# A nanobody against riboflavin kinase

The starting design is a 114-residue nanobody set against riboflavin kinase from the Microgenomates group. All effects on binding described here, like the structures, are computed rather than measured.

Target sequence: MINRWFREKVVKGDGSGKKIGFPTLNLDKQKLEGKIKEGIYACLVRYKKKVYPGVLFYGPRLVKRESHNVLEIYVIDFDKNIYGRKIEYKVKNFIRKVKNFKGTKELREEIAKDVAKTLKLLTNTKV

Starting nanobody: QVQLQESGGGLVQAGGSLRLSCAASGSLSSFTVVGWYRQAPGKQREFVAISIRGTPYYAGSVKGRFTISRDNAKNTVYLQMNSLEPEDTAVYYCNVHRGLDQYWGQGTQVTVSA

A model of the two together, with the target as the first chain:
Amino acid sequence: MINRWFREKVVKGDGSGKKIGFPTLNLDKQKLEGKIKEGIYACLVRYKKKVYPGVLFYGPRLVKRESHNVLEIYVIDFDKNIYGRKIEYKVKNFIRKVKNFKGTKELREEIAKDVAKTLKLLTNTKV
Amino acid sequence: QVQLQESGGGLVQAGGSLRLSCAASGSLSSFTVVGWYRQAPGKQREFVAISIRGTPYYAGSVKGRFTISRDNAKNTVYLQMNSLEPEDTAVYYCNVHRGLDQYWGQGTQVTVSA
Repeated sequence: MINRWFREKVVKGDGSGKKIGFPTLNLDKQKLEGKIKEGIYACLVRYKKKVYPGVLFYGPRLVKRESHNVLEIYVIDFDKNIYGRKIEYKVKNFIRKVKNFKGTKELREEIAKDVAKTLKLLTNTKV
Repeated sequence: QVQLQESGGGLVQAGGSLRLSCAASGSLSSFTVVGWYRQAPGKQREFVAISIRGTPYYAGSVKGRFTISRDNAKNTVYLQMNSLEPEDTAVYYCNVHRGLDQYWGQGTQVTVSA
């Protein structure tokens, strides 16, 4: 069980999450690789001493036909451009396996379900 | 800090409609995520509908039948439920979220008879 804060620099991504209404922070996966299985996780994100709920994606982006793993976090209720800045994150609950989708509508719907499940799971989380 | 109170539940025949309201004790304008969840007896609380920055999303089982909306002037979140089915029977809870600050109502019972 990994119960620690990881600190990572936010790197430039391709902006695809933003186009579907769920902008993500792209992070180096090295410290996390081999420690969790591929999937979608509830997580906490800390930036400038404030903590946010997040949806963490670790795995291949199957909709882009990519086979290598990436690490992305959609930070709920967070709308700041922090490219080049560092954030901390803590992995919480496993939500689901990585999936491929027929189109962007289905992807958006699944991410919204991930958000809803994350918020429910993080109810009463103390920070 | 913010208190939520659901209303509008009750008993309805299959095919009927109900409108749930969730009145907040304070301003909802700072909450970017508002939602409705439900819990049937013996089951876990499940997602029904959420609005993320004004864009609505629905569970597959209610899509096309339910509509989430809100009226910030009245500090109220709504769930319009049409074409109700017995499987929609549950306690319905509203929820609002701002960062890790989240608030839940106490729930309102919806019972759909065959």

Numbering runs sequentially along each chain, without an antibody scheme. Replaced residues are always the nanobody's, and the residues they touch are the target's.

The nanobody's framework, CDR1 and CDR2 cover a target helix bearing A112, A116 and L119. CDR2 also reaches target F22 and F78, while CDR3 meets a hydrophobic patch at target L44, V51 and P53. Each round modifies the running best, initially this design.

## Round 1: R98->K and L100->I

In CDR3, R98 grazes D77 and L100 rests on L44, V51, P53 and V127. What do lysine and isoleucine do here?

Predicted stability is about the same, so neither is kept. K98 remains peripheral, while I100 touches P53 and L122, apparently an adequate hydrophobic substitute.

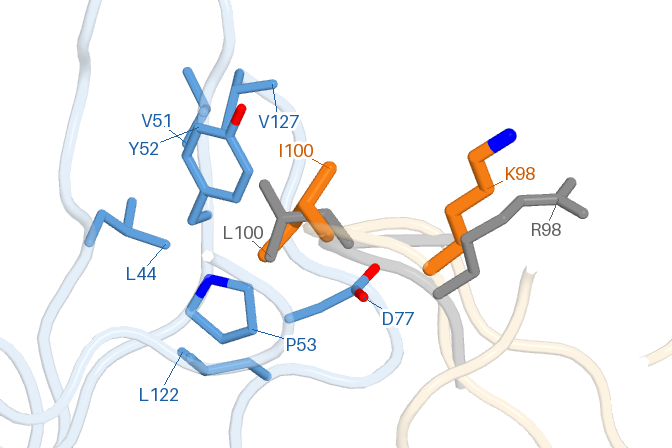
L100->I and R98->K, old side chains gray and new ones orange, with target L44, P53, D77 and L122 in blue. In every panel, a dashed line is a polar contact in that particular model; the description keeps to bonds found in a majority of the models.

## Round 2: I50->L and L100->I

CDR2's I50 lies against A116. What if it becomes leucine while L100, on its patch, again becomes isoleucine?

The pair is predicted to leave stability essentially unchanged and is dropped. L50 adds V115 and I100 meets L44 and P53, suggesting that both sites tolerate altered branching.

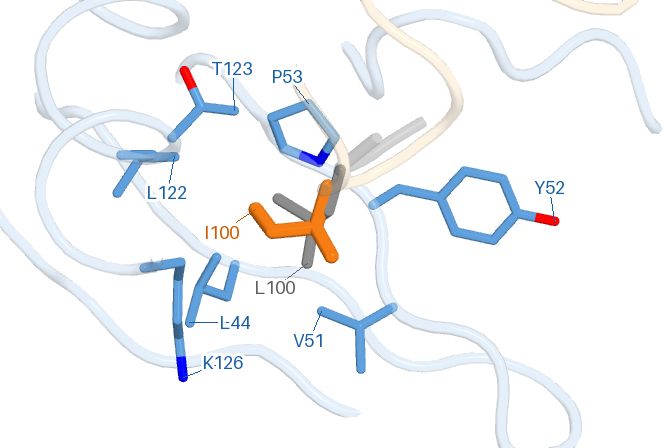
L100->I beside target L44, V51 and P53.

## Round 3: R53->F and Q102->L

CDR2's R53 hydrogen-bonds to the F78 backbone, and CDR3's Q102 to T123 and the L119 backbone. How do nonpolar replacements fare?

They are predicted to destabilize the complex greatly and are discarded. The nanobody can no longer be placed reliably. Lost hydrogen bonding is a plausible cause, though neither replacement is isolated.

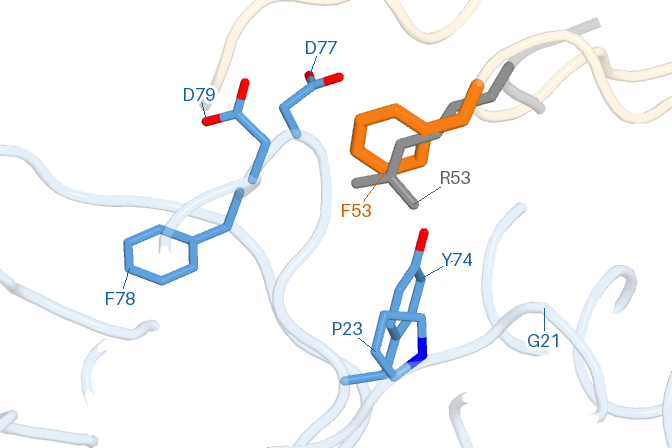
R53->F near target P23, Y74 and F78.

## Round 4: R98->N

R98 only brushes D77. What happens with a neutral asparagine?

Predicted stability hardly moves, and the running best stands. N98 skims K50 and D77, and nanobody T32 stops packing against D77. The arginine's charge seems to matter little.

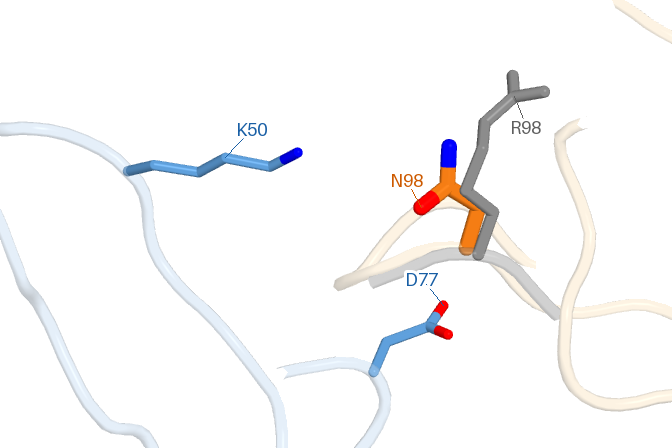
R98->N with target K50 and D77.

## Round 5: R53->G and R98->N

What if R53, bonded to the F78 backbone, becomes glycine while R98, near D77, becomes asparagine?

Severe destabilization is predicted, with no dependable binding orientation, and the pair is dropped. Since R98->N alone is neutral, losing the R53 side chain is the likely cause.

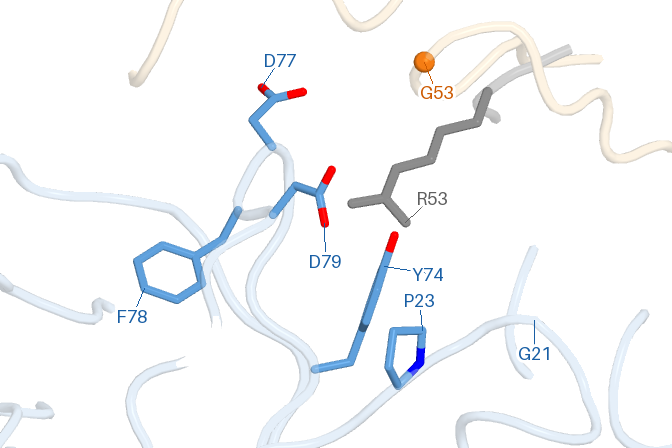
R53->G near target Y74, D77 and F78.

## Round 6: Y57->V

CDR2's Y57 leans on F22 and A112. What does the smaller valine change?

The complex is predicted to be about as stable, so tyrosine stays. V57 touches A112 and K113, and the nanobody shifts. New loop contacts may offset the framework's lost hydrogen bonds to target A116 and K120.

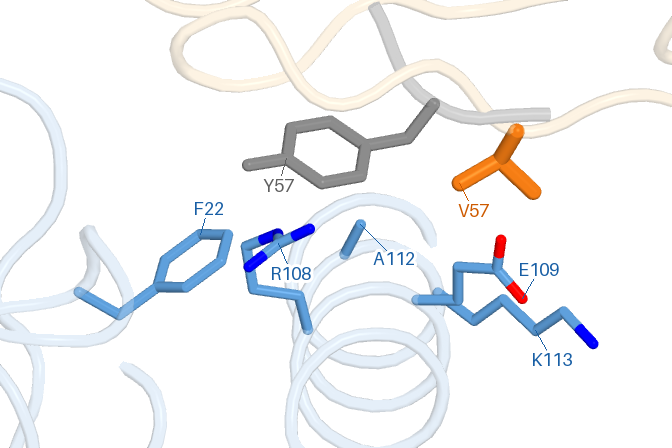
Y57->V beside target F22, A112 and K113.

## Round 7: F31->K and L100->Y

CDR1's F31 has no lasting contact, while L100 occupies the patch around P53. What follows from lysine and tyrosine?

Together they are predicted to stabilize the complex, giving a new running best. K31 lies along D77, F78 and D79, an acidic loop that should suit its charge. Y100 covers the patch and hydrogen-bonds to the L122 backbone.

The nanobody shifts, bringing its R53 against target F22, P23 and Y74, while its T32 and Y37 lose hydrogen bonds. Neither replacement can be credited alone.

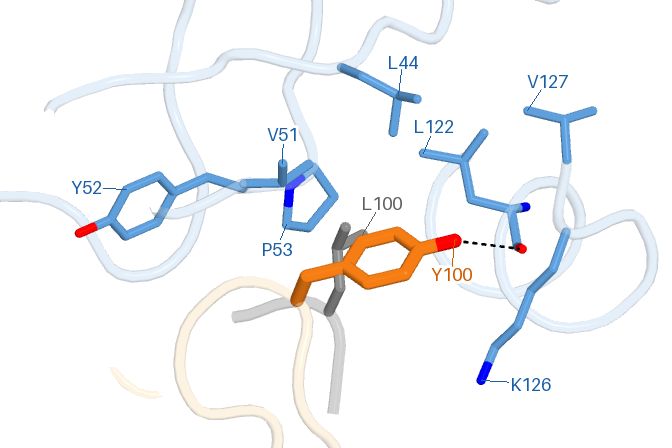
L100->Y among target L44, V51, P53 and L122.

## Round 8: G99->R

CDR3's G99 hydrogen-bonds through its backbone to D77. What does adding an arginine side chain do?

It is predicted to destabilize the complex, so glycine remains. R99 keeps the bond and touches K50 and Y52, but nanobody Y100 loses target P53. Repulsion from the positive K50 probably contributes.

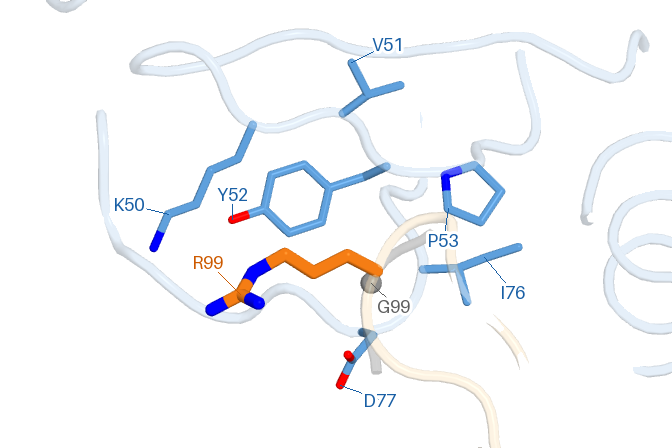
G99->R near target K50, Y52 and D77.

## Round 9: R53->I and Y100->S

R53 now touches F22, P23 and Y74, and Y100 spans L44, V51, P53 and L122. How do isoleucine and serine compare?

The prediction is strong destabilization, and both are rejected. I53 reaches only G21, and S100 only Y52. Each forfeits packing and a hydrogen bond, so either could be responsible.

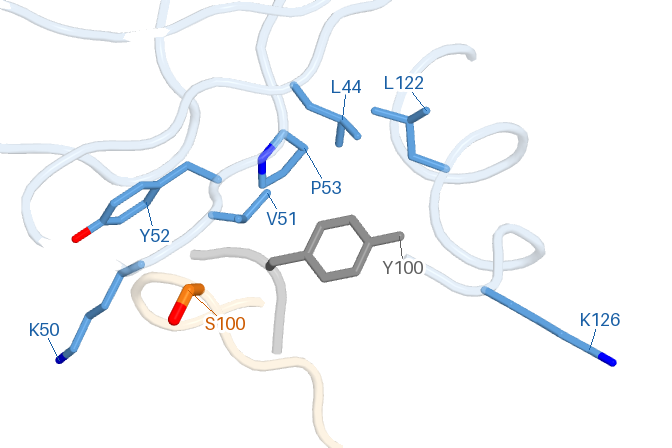
Y100->S beside target L44, Y52 and P53.

## Round 10: T55->Y and Y57->H

CDR2's T55 hydrogen-bonds to R108 and touches E109 and A112, while Y57 meets A112, K113 and A116. What happens with tyrosine and histidine?

This pair is predicted to destabilize the complex sharply and is set aside. Y55 keeps the R108 bond but trades E109 and A112 for F22, and H57 retains only K113. Nanobody R53 also loses its bond to target Y74, perhaps because the added bulk displaces CDR2.

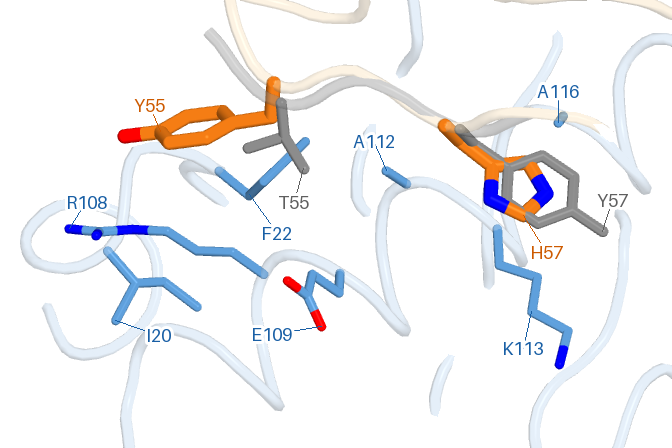
T55->Y and Y57->H with target F22, R108, A112 and K113.

## Round 11: T55->V

What if T55, bonded to R108 and lying against E109 and A112, swaps its hydroxyl for a methyl?

Valine is predicted to stabilize the complex and joins the running best. It loses the bond but keeps the packing and adds F22, while nanobody R53 regains its bond to the target's F78 backbone. A compact nonpolar group seems to suit this spot beside an aromatic ring.

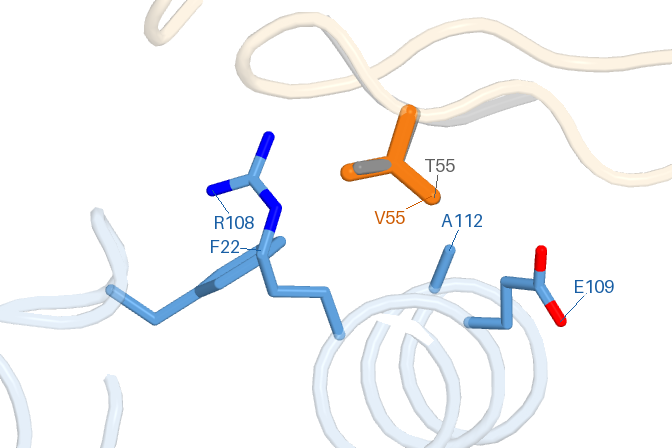
T55->V among target F22, R108, E109 and A112.

## Round 12: I52->M

CDR2's I52 sits against F22 and A112. How does the longer methionine fare?

Destabilization is predicted, so isoleucine stays. M52 keeps both partners and adds V115, so the contacts do not explain the result. Immobilizing a more flexible side chain may carry a cost.

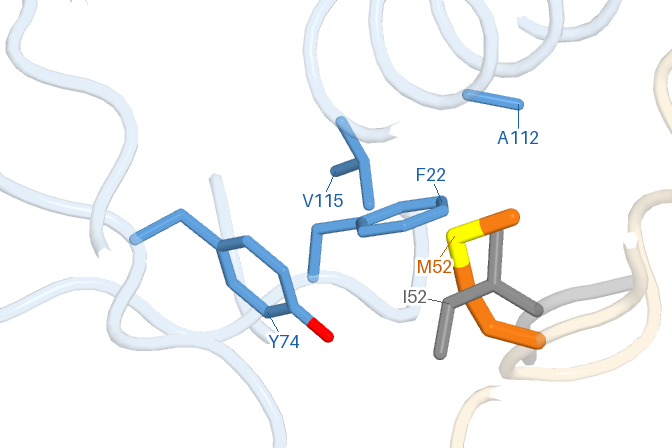
I52->M beside target F22, A112 and V115.

## Round 13: R53->K

R53 lies against F22, P23 and Y74, and hydrogen-bonds to Y74, the F78 backbone and, through its own backbone, R108. What does lysine, also positive, do?

It is predicted to destabilize the complex greatly and is not kept. K53 retains only F22. Arginine's flat, hydrogen-bonding guanidinium group appears to supply what charge alone cannot.

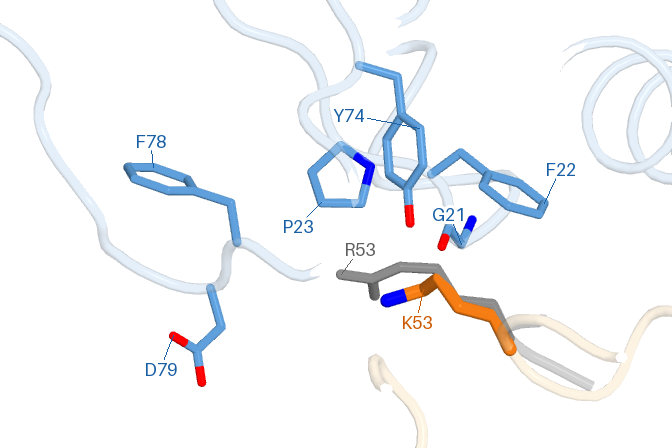
R53->K with target F22, P23, Y74 and F78.

## Round 14: R53->D and Y100->P

R53 bridges Y74 and F78, while Y100 touches L44 and P53 and bonds to the L122 backbone. What comes of aspartate and proline?

A large destabilization is predicted, leaving the running best in place. D53 scarcely reaches G21, P100 meets K50 and Y52, and the nanobody shifts, breaking the salt bridge from its K31 to target D77. Both charge reversal and proline's rigidity could contribute.

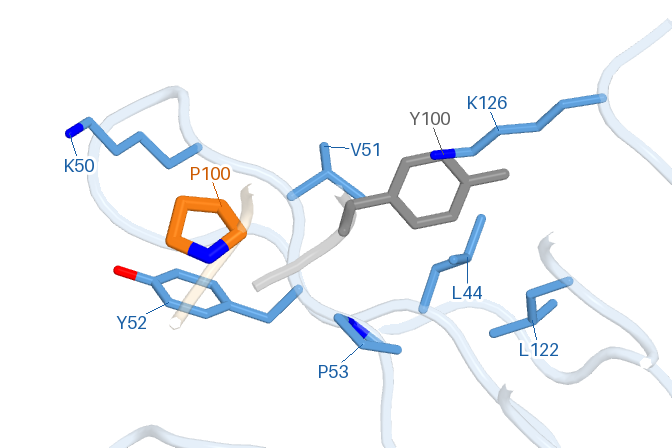
Y100->P near target K50, Y52 and P53.

## Round 15: Q102->R

Q102 now only grazes T123. What difference does arginine make?

Very little, in predicted stability, so glutamine remains. R102 hydrogen-bonds to T123, but a bond at the interface's edge may gain little over bonding to water.

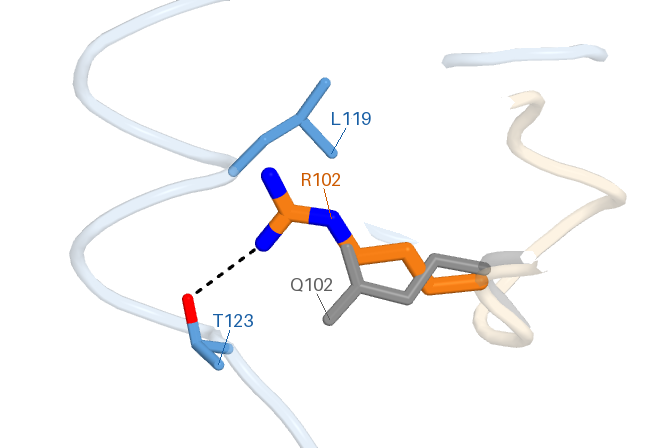
Q102->R beside target L119 and T123.

## Round 16: V33->I

CDR1's V33 rests on L119. What does one more carbon do?

Isoleucine is predicted to destabilize the complex severely and is rejected. I33 still touches L119, but nanobody K31 loses target F78 and its salt bridge to D77. The extra bulk may push CDR1 off the acidic loop.

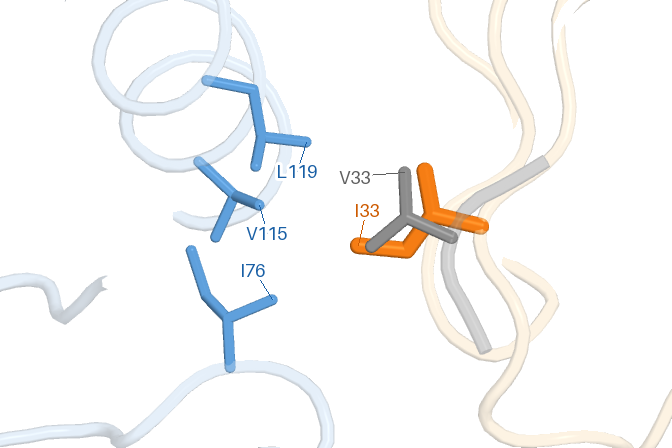
V33->I with target I76, V115 and L119.

## Round 17: P56->Q and Y100->L

CDR2's P56 has no regular partner, while Y100 engages L44, P53 and the L122 backbone. What do glutamine and a return to leucine bring?

The pair is predicted to stabilize the complex and becomes the running best. Q56 just brushes E109, L100 covers L44, V51, Y52 and P53, and nanobody Y57 loses target A112 and A116. A snugger leucine or a freer CDR2 backbone might explain the gain, but their effects are not separated.

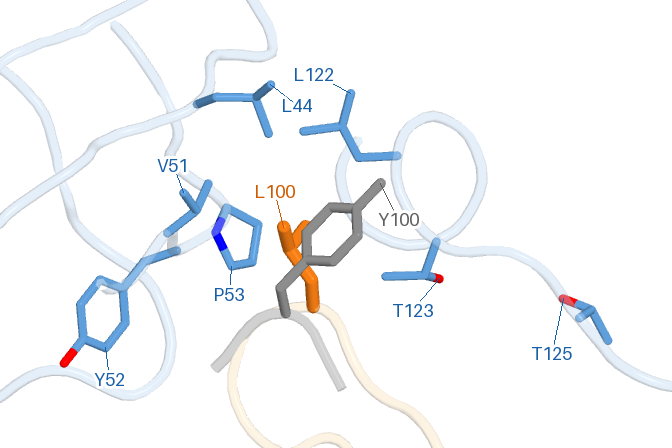
Y100->L among target L44, V51, Y52 and P53.

## The final design

The best design overall: QVQLQESGGGLVQAGGSLRLSCAASGSLSSKTVVGWYRQAPGKQREFVAISIRGVQYYAGSVKGRFTISRDNAKNTVYLQMNSLEPEDTAVYYCNVHRGLDQYWGQGTQVTVSA

It carries F31->K, T55->V and P56->Q, with position 100 back at leucine. Its complex is predicted to be far more stable than the starting one, and its interface is modelled with confidence.

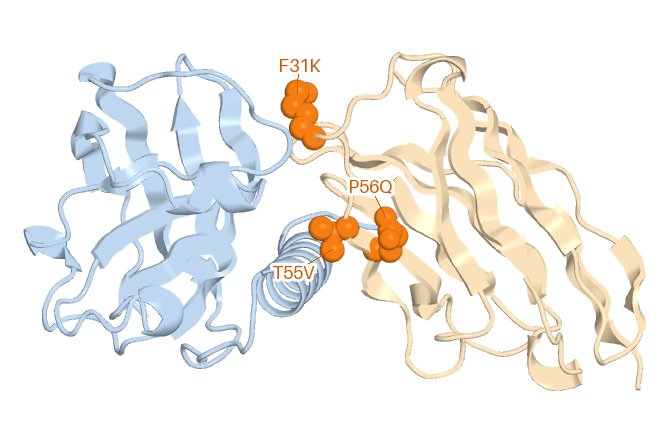
The final complex, target pale blue and nanobody pale orange, with side chains that differ from the start as orange spheres.

## What this target wants

The predictions favor arginine at nanobody position 53 above all, lying against target F22 and P23 and bonding to Y74 and the F78 backbone. Every design lacking it fares far worse. Nearby, they favor isoleucine at 52 and valine at 55, both touching target F22 and the helix.

Elsewhere on the nanobody, they favor valine at 33 against target L119, glycine at 99, and a sizeable hydrophobic residue such as leucine at 100. Lysine at 31, facing the acidic loop, and glutamine at 56 belong to favored pairs, though neither is tested alone. Positions 98 and 102 tolerate the polar alternatives tried.

The predictions argue against extra bulk at 33, methionine at 52, tyrosine at 55 combined with histidine at 57, and a positive side chain at 99 beside target K50.